# Substitutions in a minibinder against a bacterial DUF3427 protein

The target is a bacterial DUF3427 domain-containing protein, possibly just one domain of it. The site spans several strands, their loops and a neighboring helix.

Target sequence: MDHIHVPLSTHPEAPLQVHARYTRVELQAAFGIGGDGATVAAWQTGVRWVPEAKADLLAFTLDKTSGGFSPTTRYKDYAISPSLIHWESQGVVRADSDTGMRYQGHERLGTTVLLFARLRADDRAFWFLGTGTYVGHESERPMQVTWRLTHPLPGDLFASFAAAVA

Starting binder, a helical 72-residue minibinder: SLALYEALLEEAKEAPEWTPEERERLMNFAIKRLRRGRLTPEERRAAERFMRELAKYSPRLRREYEEVMRRR

A model of the two together, with the target as the first chain:
């Protein structure tokens, strides 16, 4: 079985391979962003809309408590099942904002949601999880979104990514 | 949200190649959500249907499901 790849309009000769690992620098190059780390340094939140690719890049860290978070800090991003990801938007995102509406309506709008996850903040690379489809959300500011992955997580990744399931 | 539990049910019905450990983890997820008492009646019914699909996979999961339903 050949590997699964997601082609990129911004970098058609180097499609992203689902379940491969990529650093921020590699992702910047793949999407033609900034040319240095400063522009994608706003990825401290892990979220980037790339208009040229019609893609939202959602990069997140699963184990936020490894850095000494208090016991009352809730987990924000985790795998619910091998195909379902719970993810929180940036804190300013309203459901009726341009960004919130794009998340909810990405299929109708023809835009893509690309998910990247790492276990810990000190990992330099993210697993590419492939494309996601909007399933639903709760609340806003932030929106608590459920994404369905086109390609389910392999068992080892799911076990690691599901550790925070509450 | 209701959409979450409906998506879980759809995934379970598509006969995913989940391991026994994954099925147990998902059963526990649903049980914890039911015990918190914050689900709407519709969400509760979808979660219970999801657990019933999981219960088809082993006697252990069936016992867990039956225990939850007995306490209703």

No lab work is involved: the structures are computed, and so is the effect of every change. Each mutant is compared with the parent, the best design up to that point. Below, residues numbered 50 or lower belong to the binder, and those numbered 69 or higher to the target.

## Alanine 7 to methionine, leucine 8 to isoleucine, glutamate 10 to lysine

On the binder's first helix, Ala7 rests against the target's Leu84, Leu8 touches Ile80 and Leu84, and Glu10 forms a salt bridge with Arg148. The mutant underperforms badly in silico and has no reliable placement. Lysine may repel Arg148, though altered packing could also contribute.

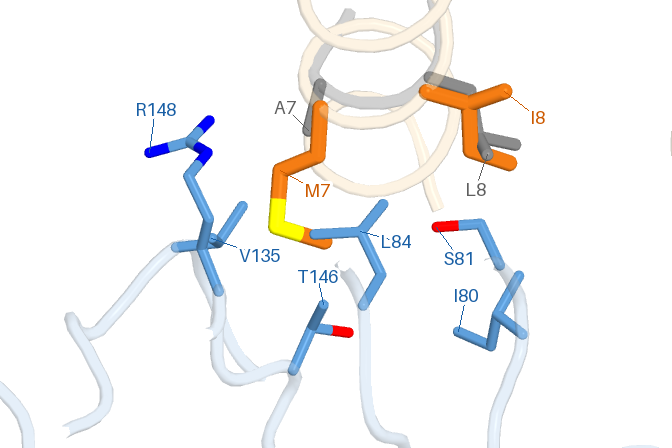
Alanine 7 to methionine and leucine 8 to isoleucine, overlaid on the parent's pose near Ile80 and Leu84, with old side chains gray, new ones orange and target residues blue. Here and below, any dashes link polar atoms that lie close in one sampled model; the text follows the consensus of the predictions, so the two can differ.

## Glutamate 11 to aspartate, arginine 25 to proline, glutamate 43 to leucine

Glu11 hydrogen-bonds to Ser81 and Ser83, Arg25 in the second helix lies against Phe158, and Glu43 in the third sits near the similarly charged Glu138. The calculation strongly disfavors this combination, leaving its position uncertain. Aspartate may fall short of the serines, and proline tends to disrupt helices.

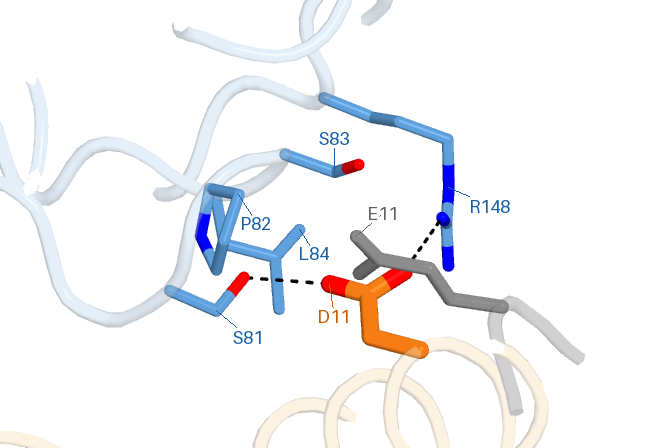
Glutamate 11 to aspartate, beside Ser81 and Ser83.

## Serine 1 to leucine, arginine 25 to glutamine

Ser1 meets Glu138, making a backbone hydrogen bond, while Arg25 touches Phe158. The pair is expected to hurt greatly, and no dependable complex emerges. Glutamine perhaps offers the aromatic ring less nonpolar surface than arginine's long stem.

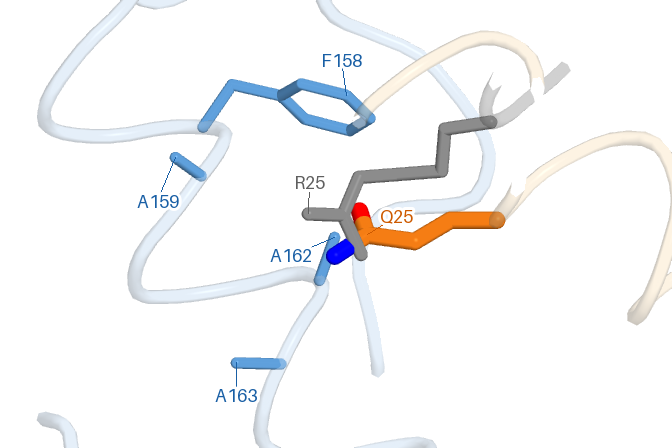
Arginine 25 to glutamine, near Phe158 and Ala162.

## Leucine 8 to phenylalanine, tryptophan 18 to leucine, arginine 33 to methionine

Leu8 covers Ile80 and Leu84, the loop residue Trp18 leans on Pro82, and Arg33 hydrogen-bonds to Tyr78. This mutant falls far behind in silico, with no trustworthy pose. Crowding at position 8 or the loss of arginine's hydrogen bond could be responsible.

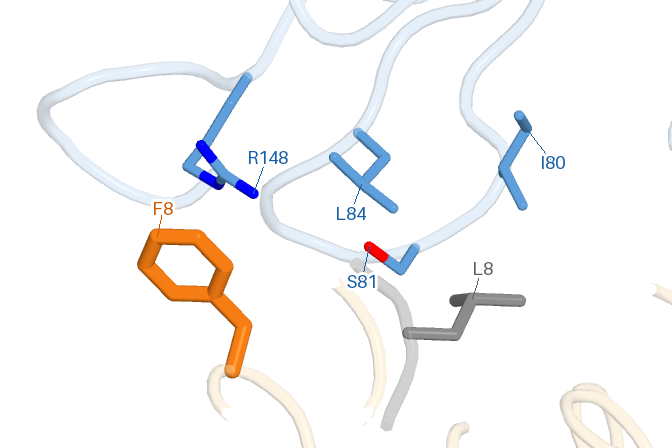
Leucine 8 to phenylalanine, overlaid on the parent's pose near Ile80 and Leu84.

## Serine 1 to phenylalanine, glutamate 10 to glutamine, phenylalanine 29 to tyrosine

Ser1 contacts Glu138, Glu10 pairs with Arg148, and Phe29 sits against Ile80. The mutant is heavily disfavored by the calculation and cannot be placed with confidence. Glutamine gives up the salt bridge and tyrosine adds a hydroxyl near a hydrophobic contact; either might be costly.

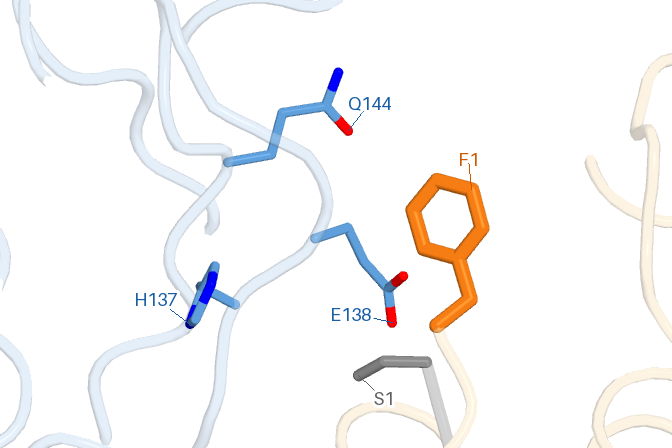
Serine 1 to phenylalanine, beside His137 and Glu138.

## Leucine 4 to isoleucine, asparagine 28 to aspartate, phenylalanine 50 to threonine

Leu4 touches Ile80, while Asn28 and Phe50 have no lasting target contact. The mutant outperforms the parent in silico and replaces it.

The binder shifts, and Ile4 lies across Gly136, His137, Glu138 and Thr146. Tyr5 gains a hydrogen bond to Glu138, and Glu11 settles against Ser81 and Leu84, while Ser1 and Leu8 loosen their hold on Glu138 and Ile80, respectively. Isoleucine's branched shape may suit the strand surface, although Asp28 and Thr50, still without steady contacts, could act indirectly.

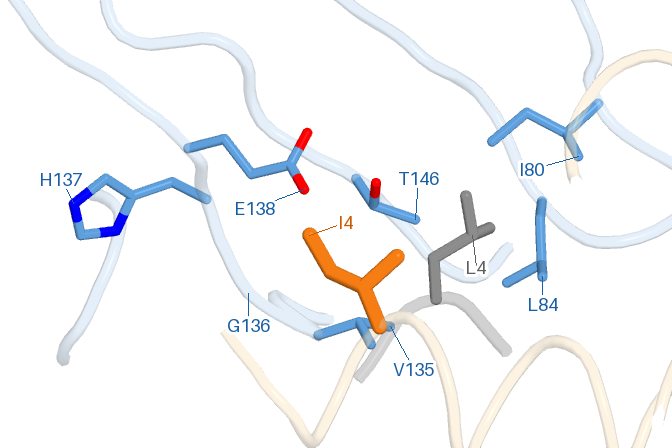
Leucine 4 to isoleucine, with Ile80, Gly136, His137, Glu138 and Thr146.

## Glutamate 22 to aspartate, arginine 33 to isoleucine

In the new parent, Glu22 touches Pro82 and Phe158, and Arg33 hydrogen-bonds to His86 and forms a salt bridge with Glu138. These substitutions are expected to hurt severely, and the pose becomes unreliable. Isoleucine can make neither polar interaction, and aspartate may lack the necessary reach.

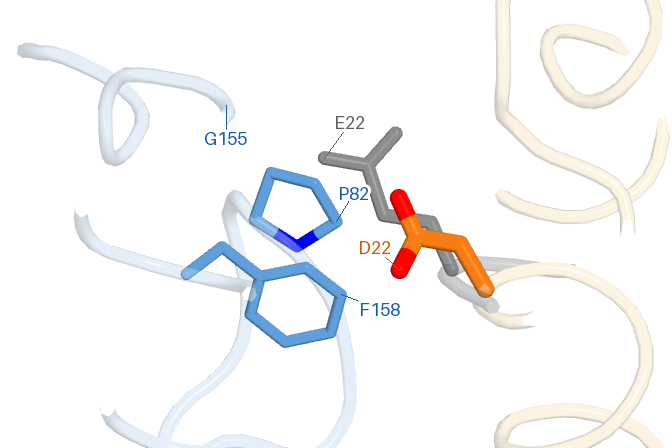
Glutamate 22 to aspartate, near Pro82 and Phe158.

## Isoleucine 4 to serine, tyrosine 5 to phenylalanine, leucine 26 to tyrosine

Ile4 covers the strand around His137, Tyr5 hydrogen-bonds to Glu138, and Leu26 grazes Ile80. In silico the mutant underperforms by a wide margin, without a convincing placement. Serine offers little packing surface and phenylalanine lacks tyrosine's hydroxyl, so two neighboring contacts may weaken together.

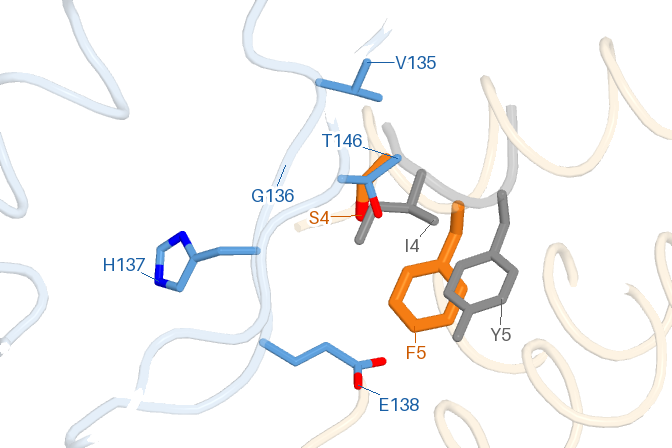
Isoleucine 4 to serine and tyrosine 5 to phenylalanine, near His137, Glu138 and Thr146.

## Arginine 25 to methionine, lysine 32 to valine

Arg25 lies against Phe158, and Lys32 has no stable partner on the target. The calculation favors this mutant, which becomes the parent.

Met25 reaches both Phe158 and Ala162, Val32 stays out of steady contact, and Arg33 loses its bond to His86. A long, flexible, uncharged side chain plausibly suits this hydrophobic helix face, though methionine is not tested alone.

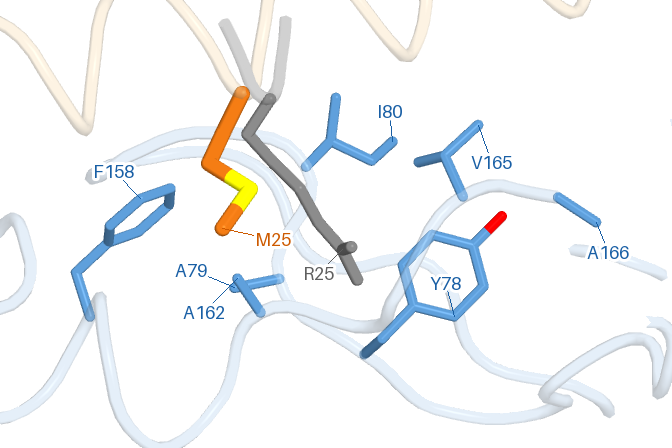
Arginine 25 to methionine, beside Phe158 and Ala162.

## Leucine 8 to aspartate, glutamate 22 to tyrosine, aspartate 28 to glutamate

Leu8 brushes Ile80 and Leu84, Glu22 touches Pro82 and Phe158, and Asp28 has no regular contact. The calculation weighs heavily against the mutant and finds no firm pose. A charge beside hydrophobic residues, or a bulky ring at position 22, may fit poorly.

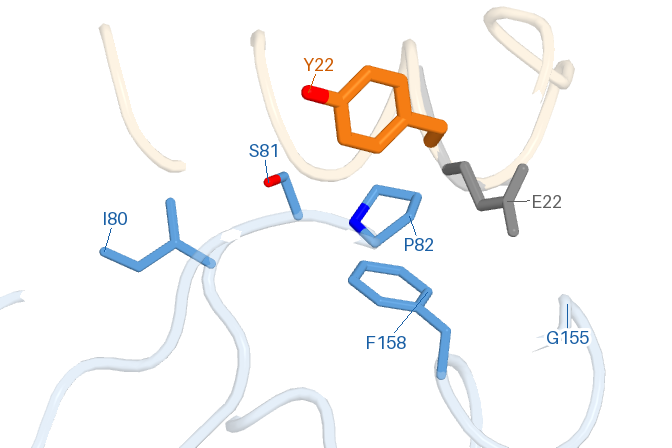
Glutamate 22 to tyrosine, overlaid on the parent's pose near Pro82 and Phe158.

## Alanine 3 to tryptophan, tryptophan 18 to valine

Ala3 sits against Val135, and Trp18 against Ser81 and Pro82. Together the substitutions are expected to do considerable harm, and the binder's position is unresolved. Tryptophan may be too large for alanine's space, but the loop change cannot be excluded.

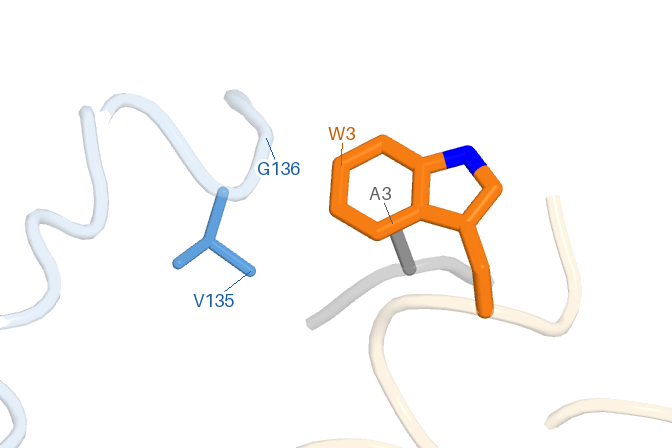
Alanine 3 to tryptophan, overlaid on the parent's pose near Val135 and Gly136.

## Tyrosine 5 to aspartate, methionine 25 to valine, aspartate 28 to leucine

Tyr5 bonds to Glu138, Met25 covers Phe158 and Ala162, and Asp28 has no persistent partner. The mutant greatly underperforms in silico.

In a shifted pose, Asp5 has no steady contact, Val25 only skims Ala79, Ile80 and Ala162, and Glu22 leaves Pro82. Leu28 picks up Phe69, apparently too little compensation. Aspartate probably repels Glu138, and valine seems too short to replace methionine.

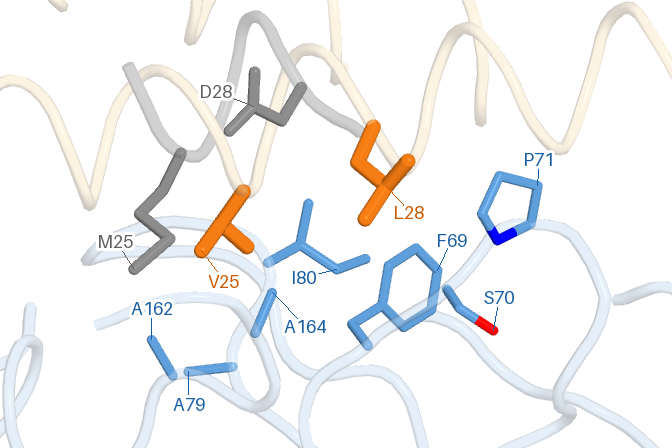
Methionine 25 to valine and aspartate 28 to leucine, with Phe69, Ala79, Ile80 and Ala162.

## Leucine 8 to arginine, glutamate 11 to aspartate, leucine 26 to alanine

Leu8 lightly touches Ile80 and Leu84, Glu11 bonds to Ser81 and rests on Leu84, and Leu26 grazes Ile80. This set is sharply disfavored by the calculation, with no credible complex. Shortening Glu11 may break its hydrogen bond, and both leucines might also support the binder's fold.

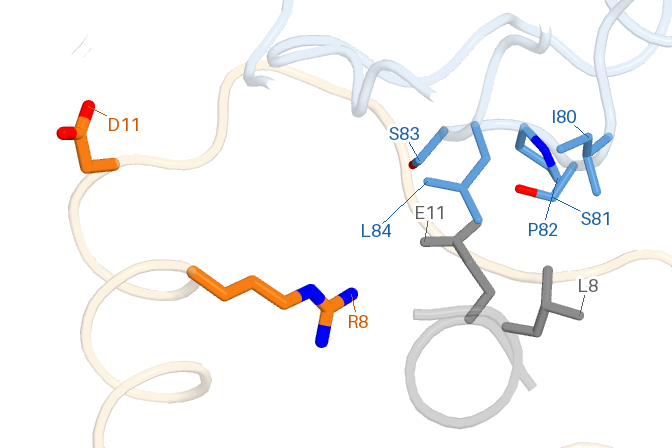
Glutamate 11 to aspartate and leucine 8 to arginine, overlaid on the parent's pose near Ile80, Ser81 and Leu84.

## Glutamate 6 to arginine, tryptophan 18 to leucine, glutamate 21 to leucine

Trp18 contacts Ser81 and Pro82, while neither glutamate engages the target steadily. The mutant outperforms the parent by a wide margin in silico and is carried forward.

Leu21 nestles against Phe158, Ala159 and Ala162, whereas Arg6 and Leu18 make no lasting contact. Tyr5 adds packing against Glu138 and Arg33 regains His86, though Glu11 no longer presses against Ser81. Extending the hydrophobic patch beside Met25 is the likeliest explanation, and Trp18's contacts appear dispensable here.

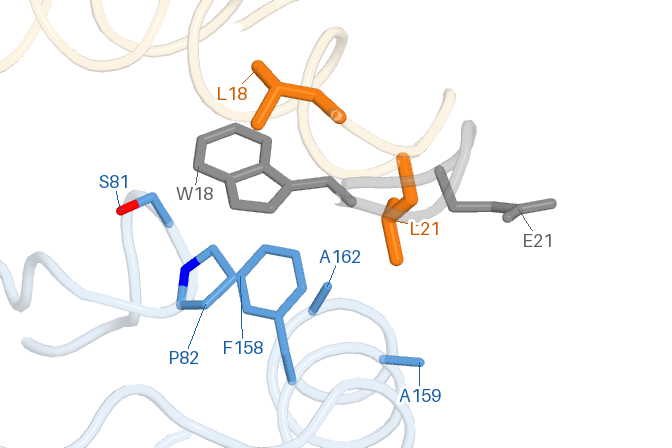
Glutamate 21 to leucine and tryptophan 18 to leucine, with Pro82, Phe158, Ala159 and Ala162.

## Isoleucine 4 to phenylalanine, glutamate 22 to aspartate

Ile4 spans Gly136, His137, Glu138 and Thr146, and Glu22 touches Pro82 and Phe158. A large penalty is expected, and no secure pose is found. The ring may overfill isoleucine's space, although Asp22 also appears in an earlier disfavored mutant.

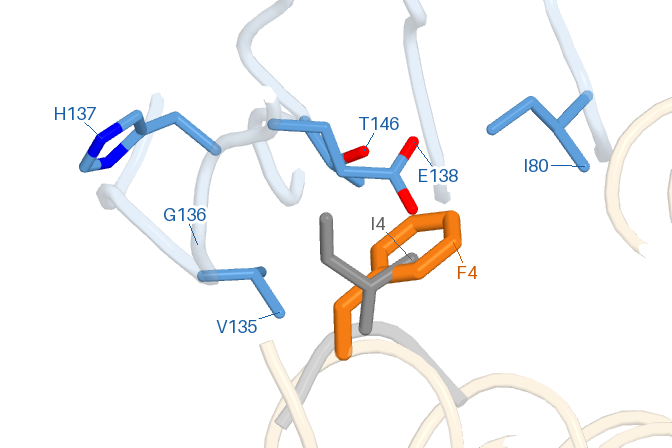
Isoleucine 4 to phenylalanine, overlaid on the parent's pose near Gly136, His137 and Thr146.

## Serine 1 to proline, leucine 21 to glutamate

Ser1 brushes His137 and Glu138, while Leu21 covers Phe158, Ala159 and Ala162. The calculation strongly disfavors the mutant.

Pro1 just reaches His137, and Glu21 only grazes Phe158. Met25 gains contact with Ile80 and Leu26 with Ser81, but Tyr5 loses its packing against Glu138. This reversal supports the inference that position 21 needs a hydrophobic side chain, although proline may share the blame.

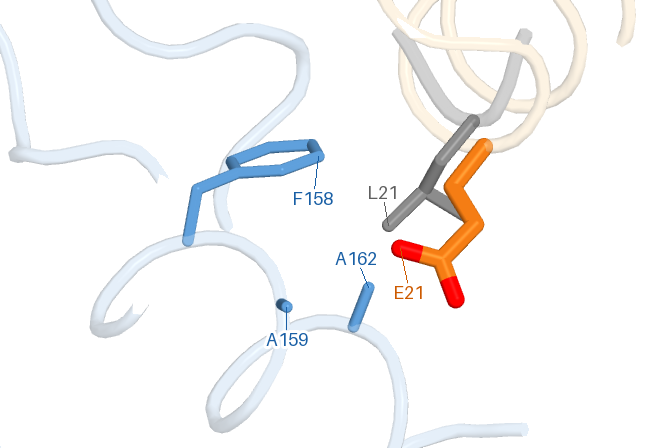
Leucine 21 to glutamate, beside Phe158, Ala159 and Ala162.

## The resulting design and what the target wants

The best design carries Ile4, Arg6, Leu18, Leu21, Met25, Asp28, Val32 and Thr50. It far outperforms the starting binder in silico, with a confidently predicted interface.

Final sequence: SLAIYRALLEEAKEAPELTPLEREMLMDFAIVRLRRGRLTPEERRAAERTMRELAKYSPRLRREYEEVMRRR

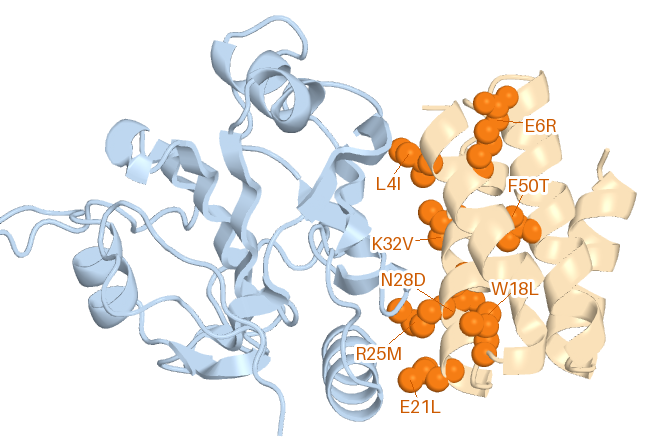
The whole final complex, with the target pale blue, the binder pale orange and side chains that differ from the start as orange spheres.

On the target's helix, the predictions favor hydrophobic cover for Phe158, Ala159 and Ala162: leucine at binder position 21 and long, flexible methionine at 25. On the strands, they favor small Ala3 against Val135, branched Ile4 over Gly136 to Glu138 and Thr146, and aromatic Phe29 against Tyr78 and Ile80.

The favored polar side chains have reach: Tyr5 and Arg33 engage Glu138, Arg33 also bonds to His86, Glu11 bonds to Ser81, and Glu22 lies against Pro82 and Phe158. Arg36 remains near the target's Arg74, a possible repulsion left untested.

The predictions argue against shortening Glu11, Glu22 or Met25, placing aromatic bulk at 3 or 4, putting acids at 5 or 21, and replacing Leu8 or Arg33. Every mutant combines substitutions, so each single-position preference remains an inference.